Biochemist: The target is a DUF5680 domain-containing protein from Enterobacterales, or possibly one domain of it.

Target sequence: MIPFLVEANHFLYSHPDNVIIKNSPNGDMQLIEYCRGEYIYRNYYIGYRKVNGIILVLKNKKPIWIMTYEGGVSNIDTSDGHVNSINKFVRQNLARSTIIQAIRGPSEFHTDKMSYRNRFFGSINKFNGIETVTGEGKVIIYTLMYSGSNVII

Starting minibinder sequence: DREKLKKLVERAKKNGESPREIAASVALFLFDQGDKDSQHLAQIALKYLRNDPDPEEFIKRLLQ

In silico complex, binder last:
């Protein structure tokens, strides 16, 4: 599962042209999907400035892993251009995930303008964590909390 | 390290961060300390943030 999760993150979040945003079957959520062989990655979410979502990984059409998340940009009055810039930076960091750090992005990634941080407790099988982006002056401009587990029926 | 936390919170308030962002900053600070007690406190901070409690009450309890 971990190699597939990393592969999905790299494919979906490295290039915007790789992403086809669909409506969920009920029409109330956006859906981003990636499929390879027996594996399916599905990210269902609502919102833009503030988002709520669920990521599922399926094997042989059965759910094997789930992550829920909630967060977004800190100031809801942030311009659309700046929100896009922050979200792009977050996606670029998801595309930097590795087999060792497959939950969201790397522990840290810094540029001149923005810094990404990601911290969690547990393991791929049961975890909870937080990712943030800081802007100029080391002020937090984005916060997202997440938790997840393997699926045992 | 209690004094560093107080300074972190005061600086975050002066920068106009909301209580939620202040609590996130505190959680990240505790994660970065590396010791088991700080890691445990960071886990408690995440629990408060996730359950949408009063972040100011959390910070107050942490600084006791």

Structural biologist: All the structures and binding changes here are computed predictions, not measurements.

Biochemist: With E17->Q/K47->Q in the binder, is predicted binding tightened or loosened?

Structural biologist: Tightened, by the look of it, so this becomes the baseline. The starting design has no reliably modelled placement. Now the binder's loop residue Q17 rests against target V139 and I140 and hydrogen-bonds to the I140 backbone, while Q47 in helix 3 makes no lasting contact. A neutral amide may suit that hydrophobic spot better than a charge, though the two substitutions aren't separated.

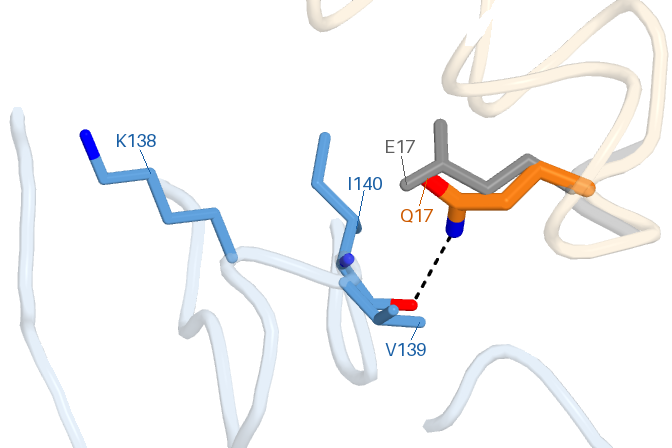
Binder substitution E17->Q beside target K138, V139 and I140, with the old side chain gray, the new one orange and target residues blue. Dashes in these pictures mark polar contacts in a single prediction; some don't hold up in repeat predictions, and the text doesn't count them.

Biochemist: Might the E21->V mutant be expected to bind more poorly?

Structural biologist: Yes, poorer binding is expected, so E21 stays. From helix 2 it hydrogen-bonds to target S74 and lies against S74 and I140. Valine's side chain cannot make that bond, which may be why the binder's placement becomes uncertain.

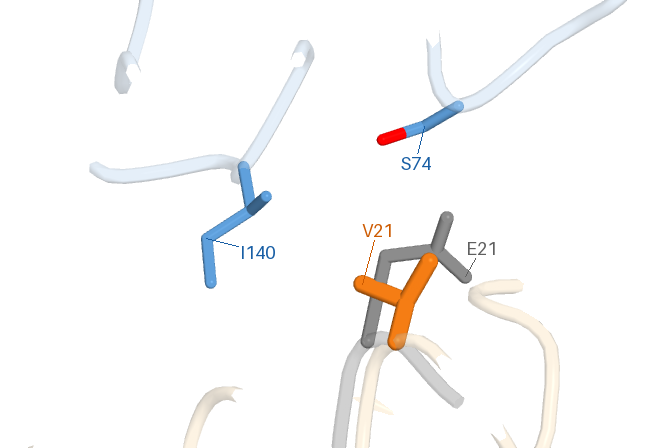
Binder substitution E21->V with target S74 and I140.

Biochemist: After L28->I, does predicted binding go down?

Structural biologist: No, it goes up, and I28 joins the baseline. In helix 2, leucine contacts target R119 and T132, whereas isoleucine contacts R117 and R119. Its branched shape may fit the arginines' hydrocarbon stems better. The binder's D32 loses a salt bridge to target R117, though, so the contacts don't fully explain the gain.

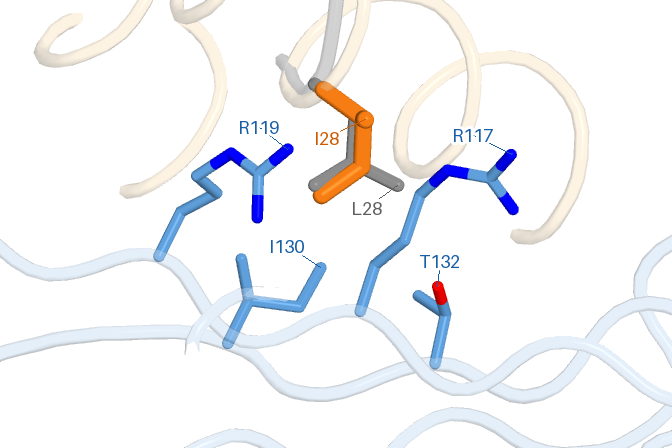
Binder substitution L28->I among target R117, R119, I130 and T132.

Biochemist: What consequence does R11->S/N15->D have for binding?

Structural biologist: It is predicted to weaken, so neither is kept. Both are in helix 1. Serine loses R11's glancing contact with target G137, and D15 meets target V139 just as N15 does. A charge beside that hydrophobic side chain could be costly, but either substitution might be responsible.

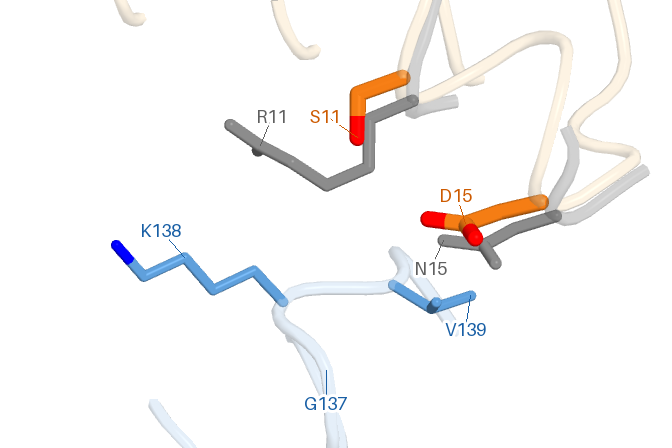
Binder substitutions N15->D and R11->S near target G137, K138 and V139.

Biochemist: Is the L46->A mutant predicted to be the better binder?

Structural biologist: No, predicted worse, and L46 stays. From helix 3 it nestles against target F121, G129, I130 and M145, while alanine only grazes F121, N128 and M145. The binder's R20, I28 and Q43 pick up contacts, but apparently these can't replace a large side chain filling that hydrophobic patch.

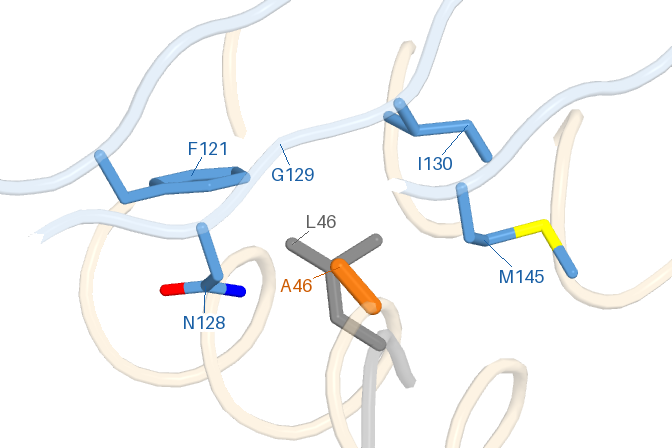
Binder substitution L46->A with target F121, N128, G129, I130 and M145.

Biochemist: Does R20->I/Q43->V tighten or loosen the modelled binding?

Structural biologist: It loosens it greatly, and the pair is dropped. In the baseline, R20 in helix 2 forms a salt bridge with target E70, and Q43 in helix 3 leans on target F121. The mutant has no dependable binding position. Isoleucine cannot pair with a carboxylate, a plausible cost, but the shorter valine may contribute too.

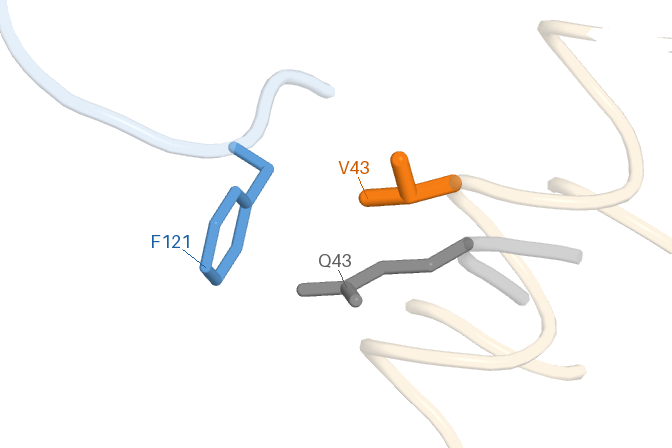
Binder substitution Q43->V beside target F121.

Biochemist: Should we expect poorer binding from N15->F/F31->L?

Structural biologist: Yes, much poorer in the prediction, so the baseline stands. The binder's N15 touches target V139, and F31 in helix 2 lies across target R119, F120 and F121. With both replaced, it is unclear where the binder sits. A bulky ring at 15 or a poorly fitting leucine at 31 could be the cause.

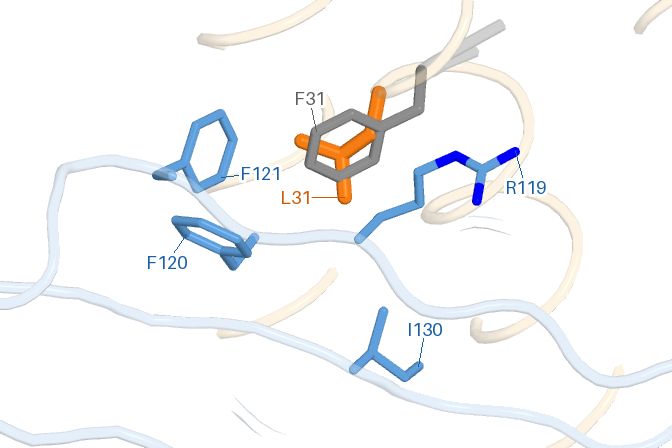
Binder substitution F31->L with target R119, F120, F121 and I130.

Biochemist: Does computed binding fall after S25->H/L49->M?

Structural biologist: No, it rises, and both enter the baseline. In helix 2, H25 makes firm contact with target I140, which serine only brushes. In helix 3, flexible M49 keeps leucine's contact with target M145 and also reaches I130. The binder's I28 gains target T132, while its R50 loses a hydrogen bond to target S147. Fuller coverage of hydrophobic surface probably explains the pair's advantage.

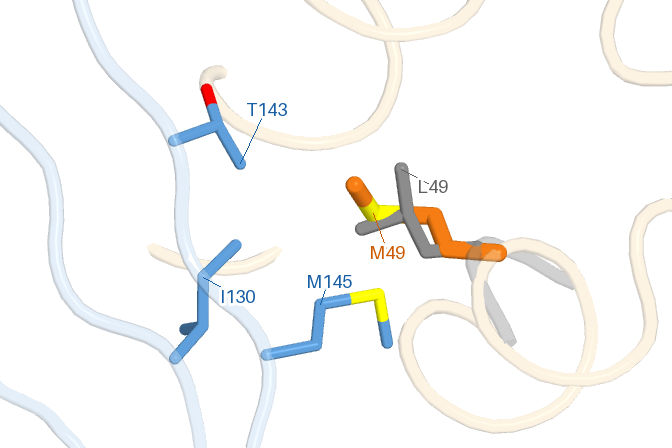
Binder substitution L49->M with target I130, T143 and M145.

Biochemist: What does Q39->N/A42->G do to binding?

Structural biologist: It weakens it in the prediction, so we keep neither. Both lie in helix 3. N39 sits more snugly against target F121 than Q39 does, but glycine loses alanine's contact with that ring. The binder's F31 also loses target F120, and its L46 loses F121. Glycine removes a methyl group and tends to destabilize helices, making it the likelier culprit.

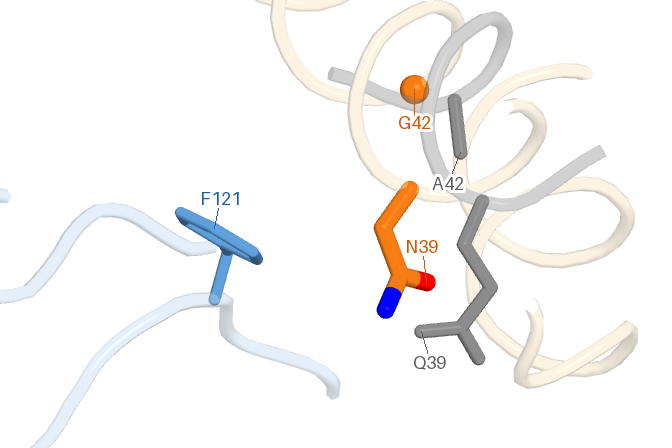
Binder substitutions Q39->N and A42->G beside target F121.

Biochemist: Does Q17->L/F31->Y give a better predicted binder?

Structural biologist: No, a far worse one, which is discarded. The binder's Q17 contacts target V139 and I140, hydrogen-bonding to the latter's backbone, and its F31 covers target R119, F120 and F121. The mutant cannot be placed with confidence. Leucine's side chain can't hydrogen-bond, and tyrosine adds a hydroxyl that needs room and a partner; either might matter.

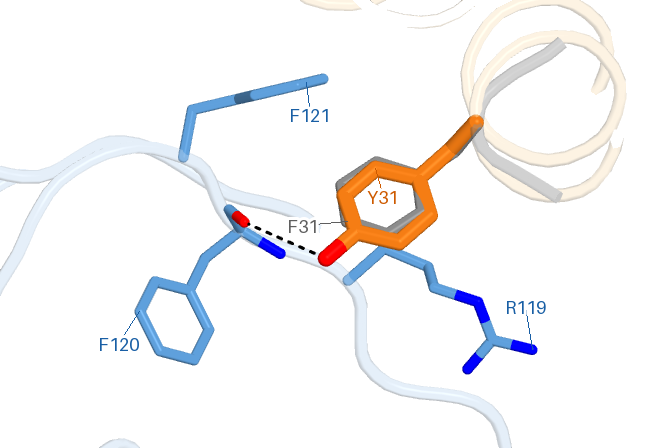
Binder substitution F31->Y with target R119, F120 and F121.

Biochemist: With K14->E/A42->G, is the predicted hold tighter or looser?

Structural biologist: Looser, it appears, so the baseline is unchanged. Position 14 in helix 1 makes no consistent target contact with either charge. G42 again lets go of target F121, and again the binder's F31 loses F120 and its L46 loses F121. That repetition points toward the glycine, although it has a companion substitution each time.

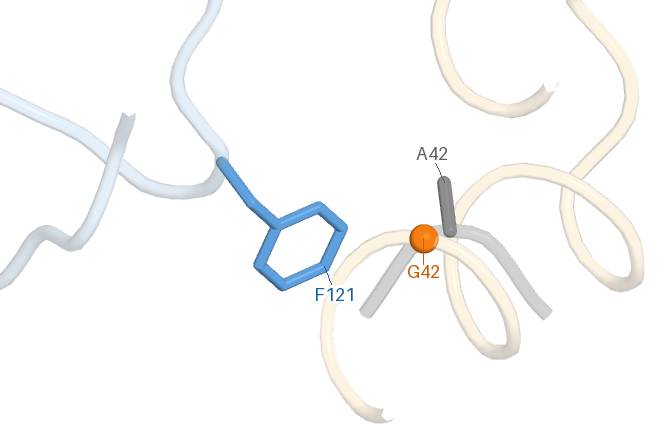
Binder substitution A42->G beside target F121.

Biochemist: Might F31->A/Q39->N be expected to bind less well?

Structural biologist: No, binding should be similar, and the baseline stays. A31 loses target F120 but keeps R119 and F121, and N39 settles closer against F121. The binder's R20 gains a hydrogen bond to target T143 but nears the like-charged target K50, while binder R50 loses its bond to the target Y146 backbone. So the ring at 31 seems dispensable here, and the earlier losses with leucine and tyrosine may reflect their shapes or their companion substitutions.

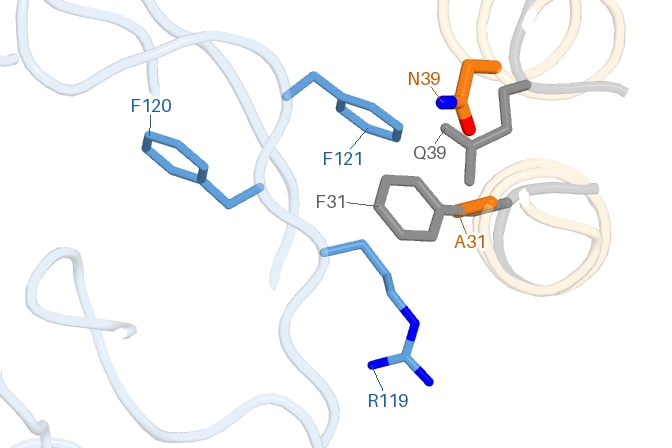
Binder substitutions F31->A and Q39->N with target R119, F120 and F121.

Biochemist: After Q43->Y/R50->K, is predicted binding going down?

Structural biologist: No, it stays about level, and neither is adopted. In helix 3, Y43 keeps glutamine's contact with target F121 and adds N128. The binder's K50 lies against target M145, as arginine does, but hydrogen-bonds to S147 instead of the Y146 backbone. That looks like an even trade between long, positive side chains.

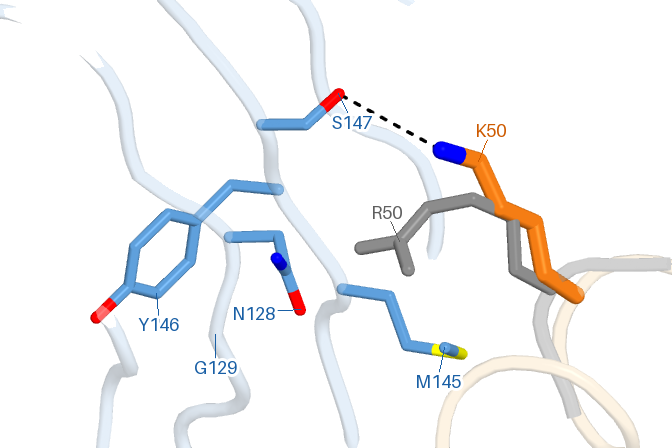
Binder substitution R50->K with target N128, G129, M145, Y146 and S147.

Biochemist: What follows for binding from R20->I/M49->W?

Structural biologist: It is computed to weaken, so both are rejected. I20 gives up the salt bridge to target E70 and merely skims T143. W49 keeps target M145, loses I130 and spreads onto E70, G71 and T143, while the binder's R50 loses its bond to the target Y146 backbone. The broad ring apparently fails to make up for the lost charge pair, or is itself a poor fit.

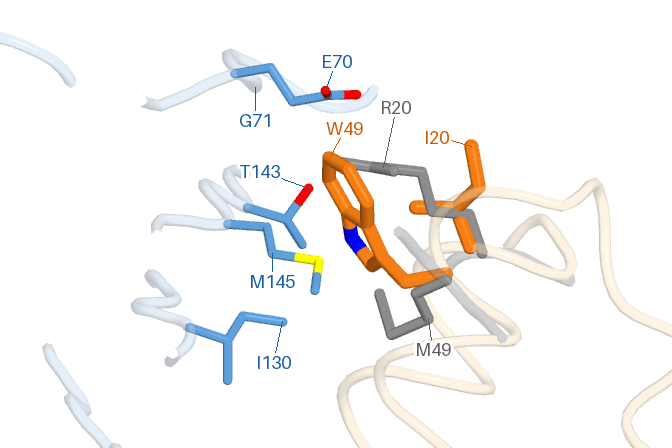
Binder substitutions M49->W and R20->I with target E70, G71, I130, T143 and M145.

Biochemist: Is N15->V/H25->F predicted to improve on the baseline?

Structural biologist: No, it is predicted to be far worse and is set aside. V15 still meets target V139, and F25 keeps histidine's contact with target I140 while adding T134. These contacts don't explain so large a drop. Both substitutions remove polar groups, and valine is a poor helix former, but those are only possible causes.

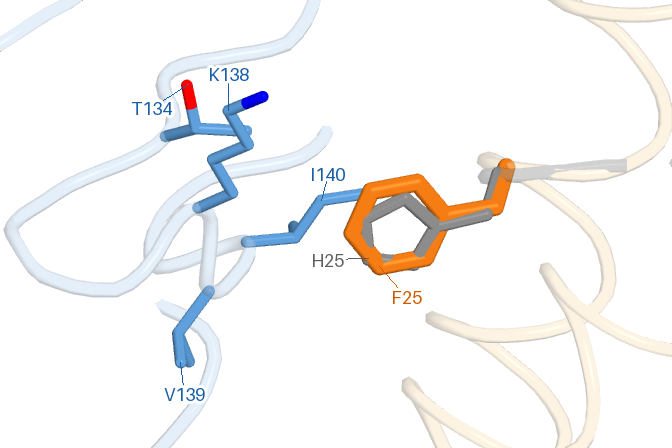
Binder substitution H25->F with target T134, K138, V139 and I140.

Biochemist: Is modelled binding tightened or loosened by E21->D/A27->V?

Structural biologist: Tightened, it seems, and this is the new baseline. In helix 2, the shorter D21 lies less closely against target S74 but keeps that hydrogen bond and the I140 contact, and adds a bond to T143. V27 just reaches target I130, where alanine has no stable contact. The binder's L46 gains target N128, while its F31 loses F120 and its A42 eases off F121. Either the new bond or the added bulk could be helping.

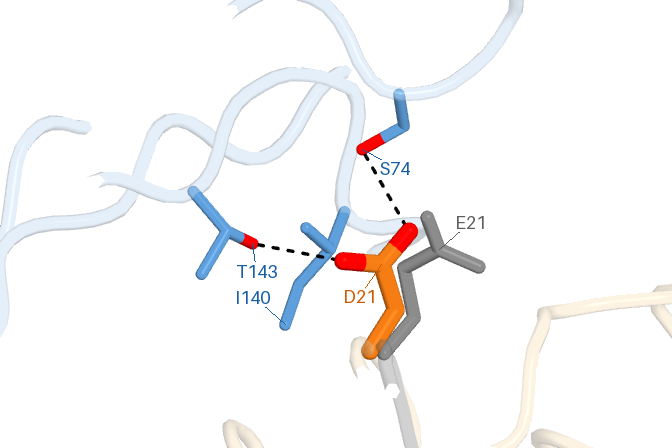
Binder substitution E21->D with target S74, I140 and T143.

Biochemist: Would you expect N15->K/A42->G to bind more poorly?

Structural biologist: Yes, weaker binding is predicted, so neither is carried forward. K15 keeps the contact with target V139 and adds a hydrogen bond to the G137 backbone. G42 loses alanine's remaining light touch on target F121. Since that contact is so slight, any cost from glycine may lie in helix stability.

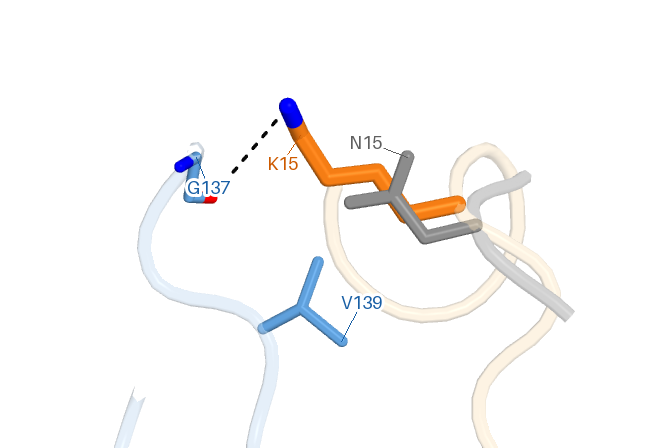
Binder substitution N15->K with target G137 and V139.

Biochemist: And does predicted binding drop with N15->K/Q39->N?

Structural biologist: Yes, it drops, and the baseline holds. K15 again touches target V139 and bonds to the G137 backbone, while position 39 only grazes target F121 either way. The binder's F31 regains target F120 and its A42 regains F121, but its L46 loses F121. The contacts give no clear cause, though lysine's extra hydrogen bond is not enough in either pairing.

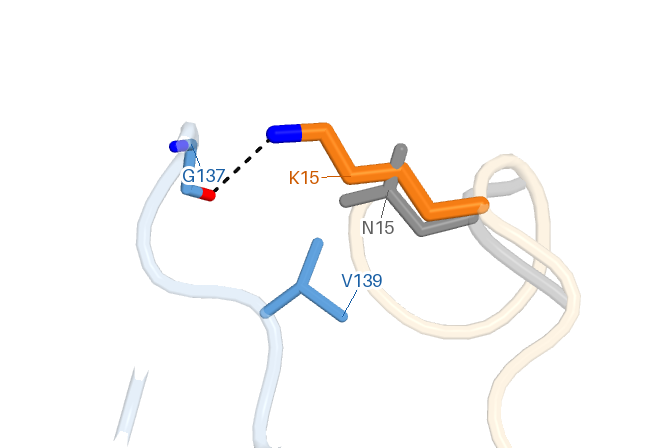
Binder substitution N15->K beside target G137 and V139.

Biochemist: What consequence does D21->E have for binding?

Structural biologist: Essentially none is predicted, so D21 stays. Glutamate keeps the S74 hydrogen bond and I140 contact on the target and lies closer against S74, but loses the bond to T143. The binder's R20 also approaches the positive target K50. Either acid seems to serve, which suggests that V27, still present here, supplies much of the gain from E21->D/A27->V.

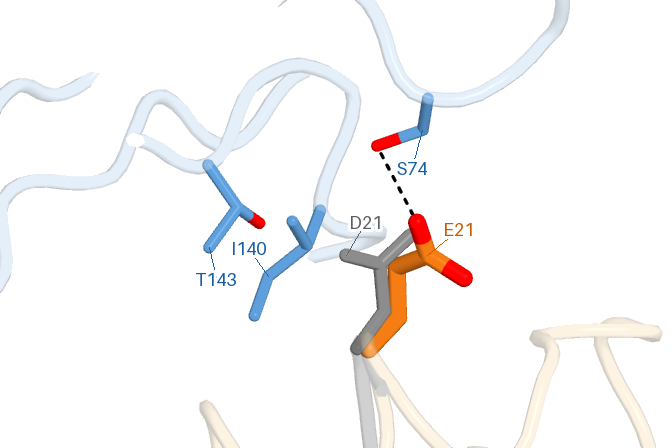
Binder substitution D21->E with target S74, I140 and T143.

Biochemist: Which design comes out best overall?

Structural biologist: The one carrying E17->Q/E21->D/S25->H/A27->V/L28->I/K47->Q/L49->M. It has a confidently modelled interface and is predicted to bind far better than the start.

Final sequence: DREKLKKLVERAKKNGQSPRDIAAHVVIFLFDQGDKDSQHLAQIALQYMRNDPDPEEFIKRLLQ

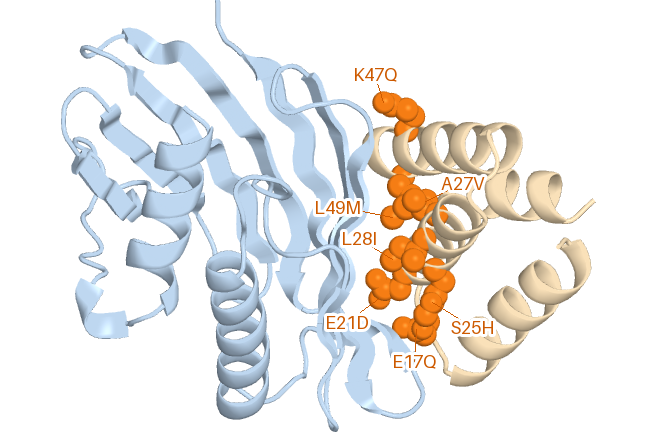
The whole final complex, with the target pale blue, the binder pale orange and side chains that differ from the start as orange spheres.

Biochemist: So what does this target want from a binder?

Structural biologist: The predictions favor hydrophobic cover over its strands, with polar anchors around it. Binder position 46 needs a sizeable hydrophobic side chain, such as leucine, over target F121, I130 and M145. Methionine at 49 and valine at 27 extend that cover toward I130, and isoleucine is favored over leucine at 28, by target R117 and T132. Binder F31 and Q43 flank target F121, though alanine and tyrosine, respectively, are tolerated there in paired substitutions.

Around target V139 and I140, the favored binder residues are N15, H25 and Q17, with its backbone hydrogen bond. Position 21 wants either acid to bond with target S74, and position 20 an arginine facing target E70. At 50, arginine or lysine can lie along target M145 and hydrogen-bond nearby. Binder D32 pairs with target R119, though it sits near the like-charged E108.

The predictions argue most directly against alanine at 46 and valine at 21. Glycine at 42, isoleucine at 20 and every replacement tried at 15 also fare worse repeatedly, although always alongside another substitution. Extra contacts alone do not reliably improve predicted binding, so the design to favor fills the hydrophobic patch while keeping its polar anchors and helices intact.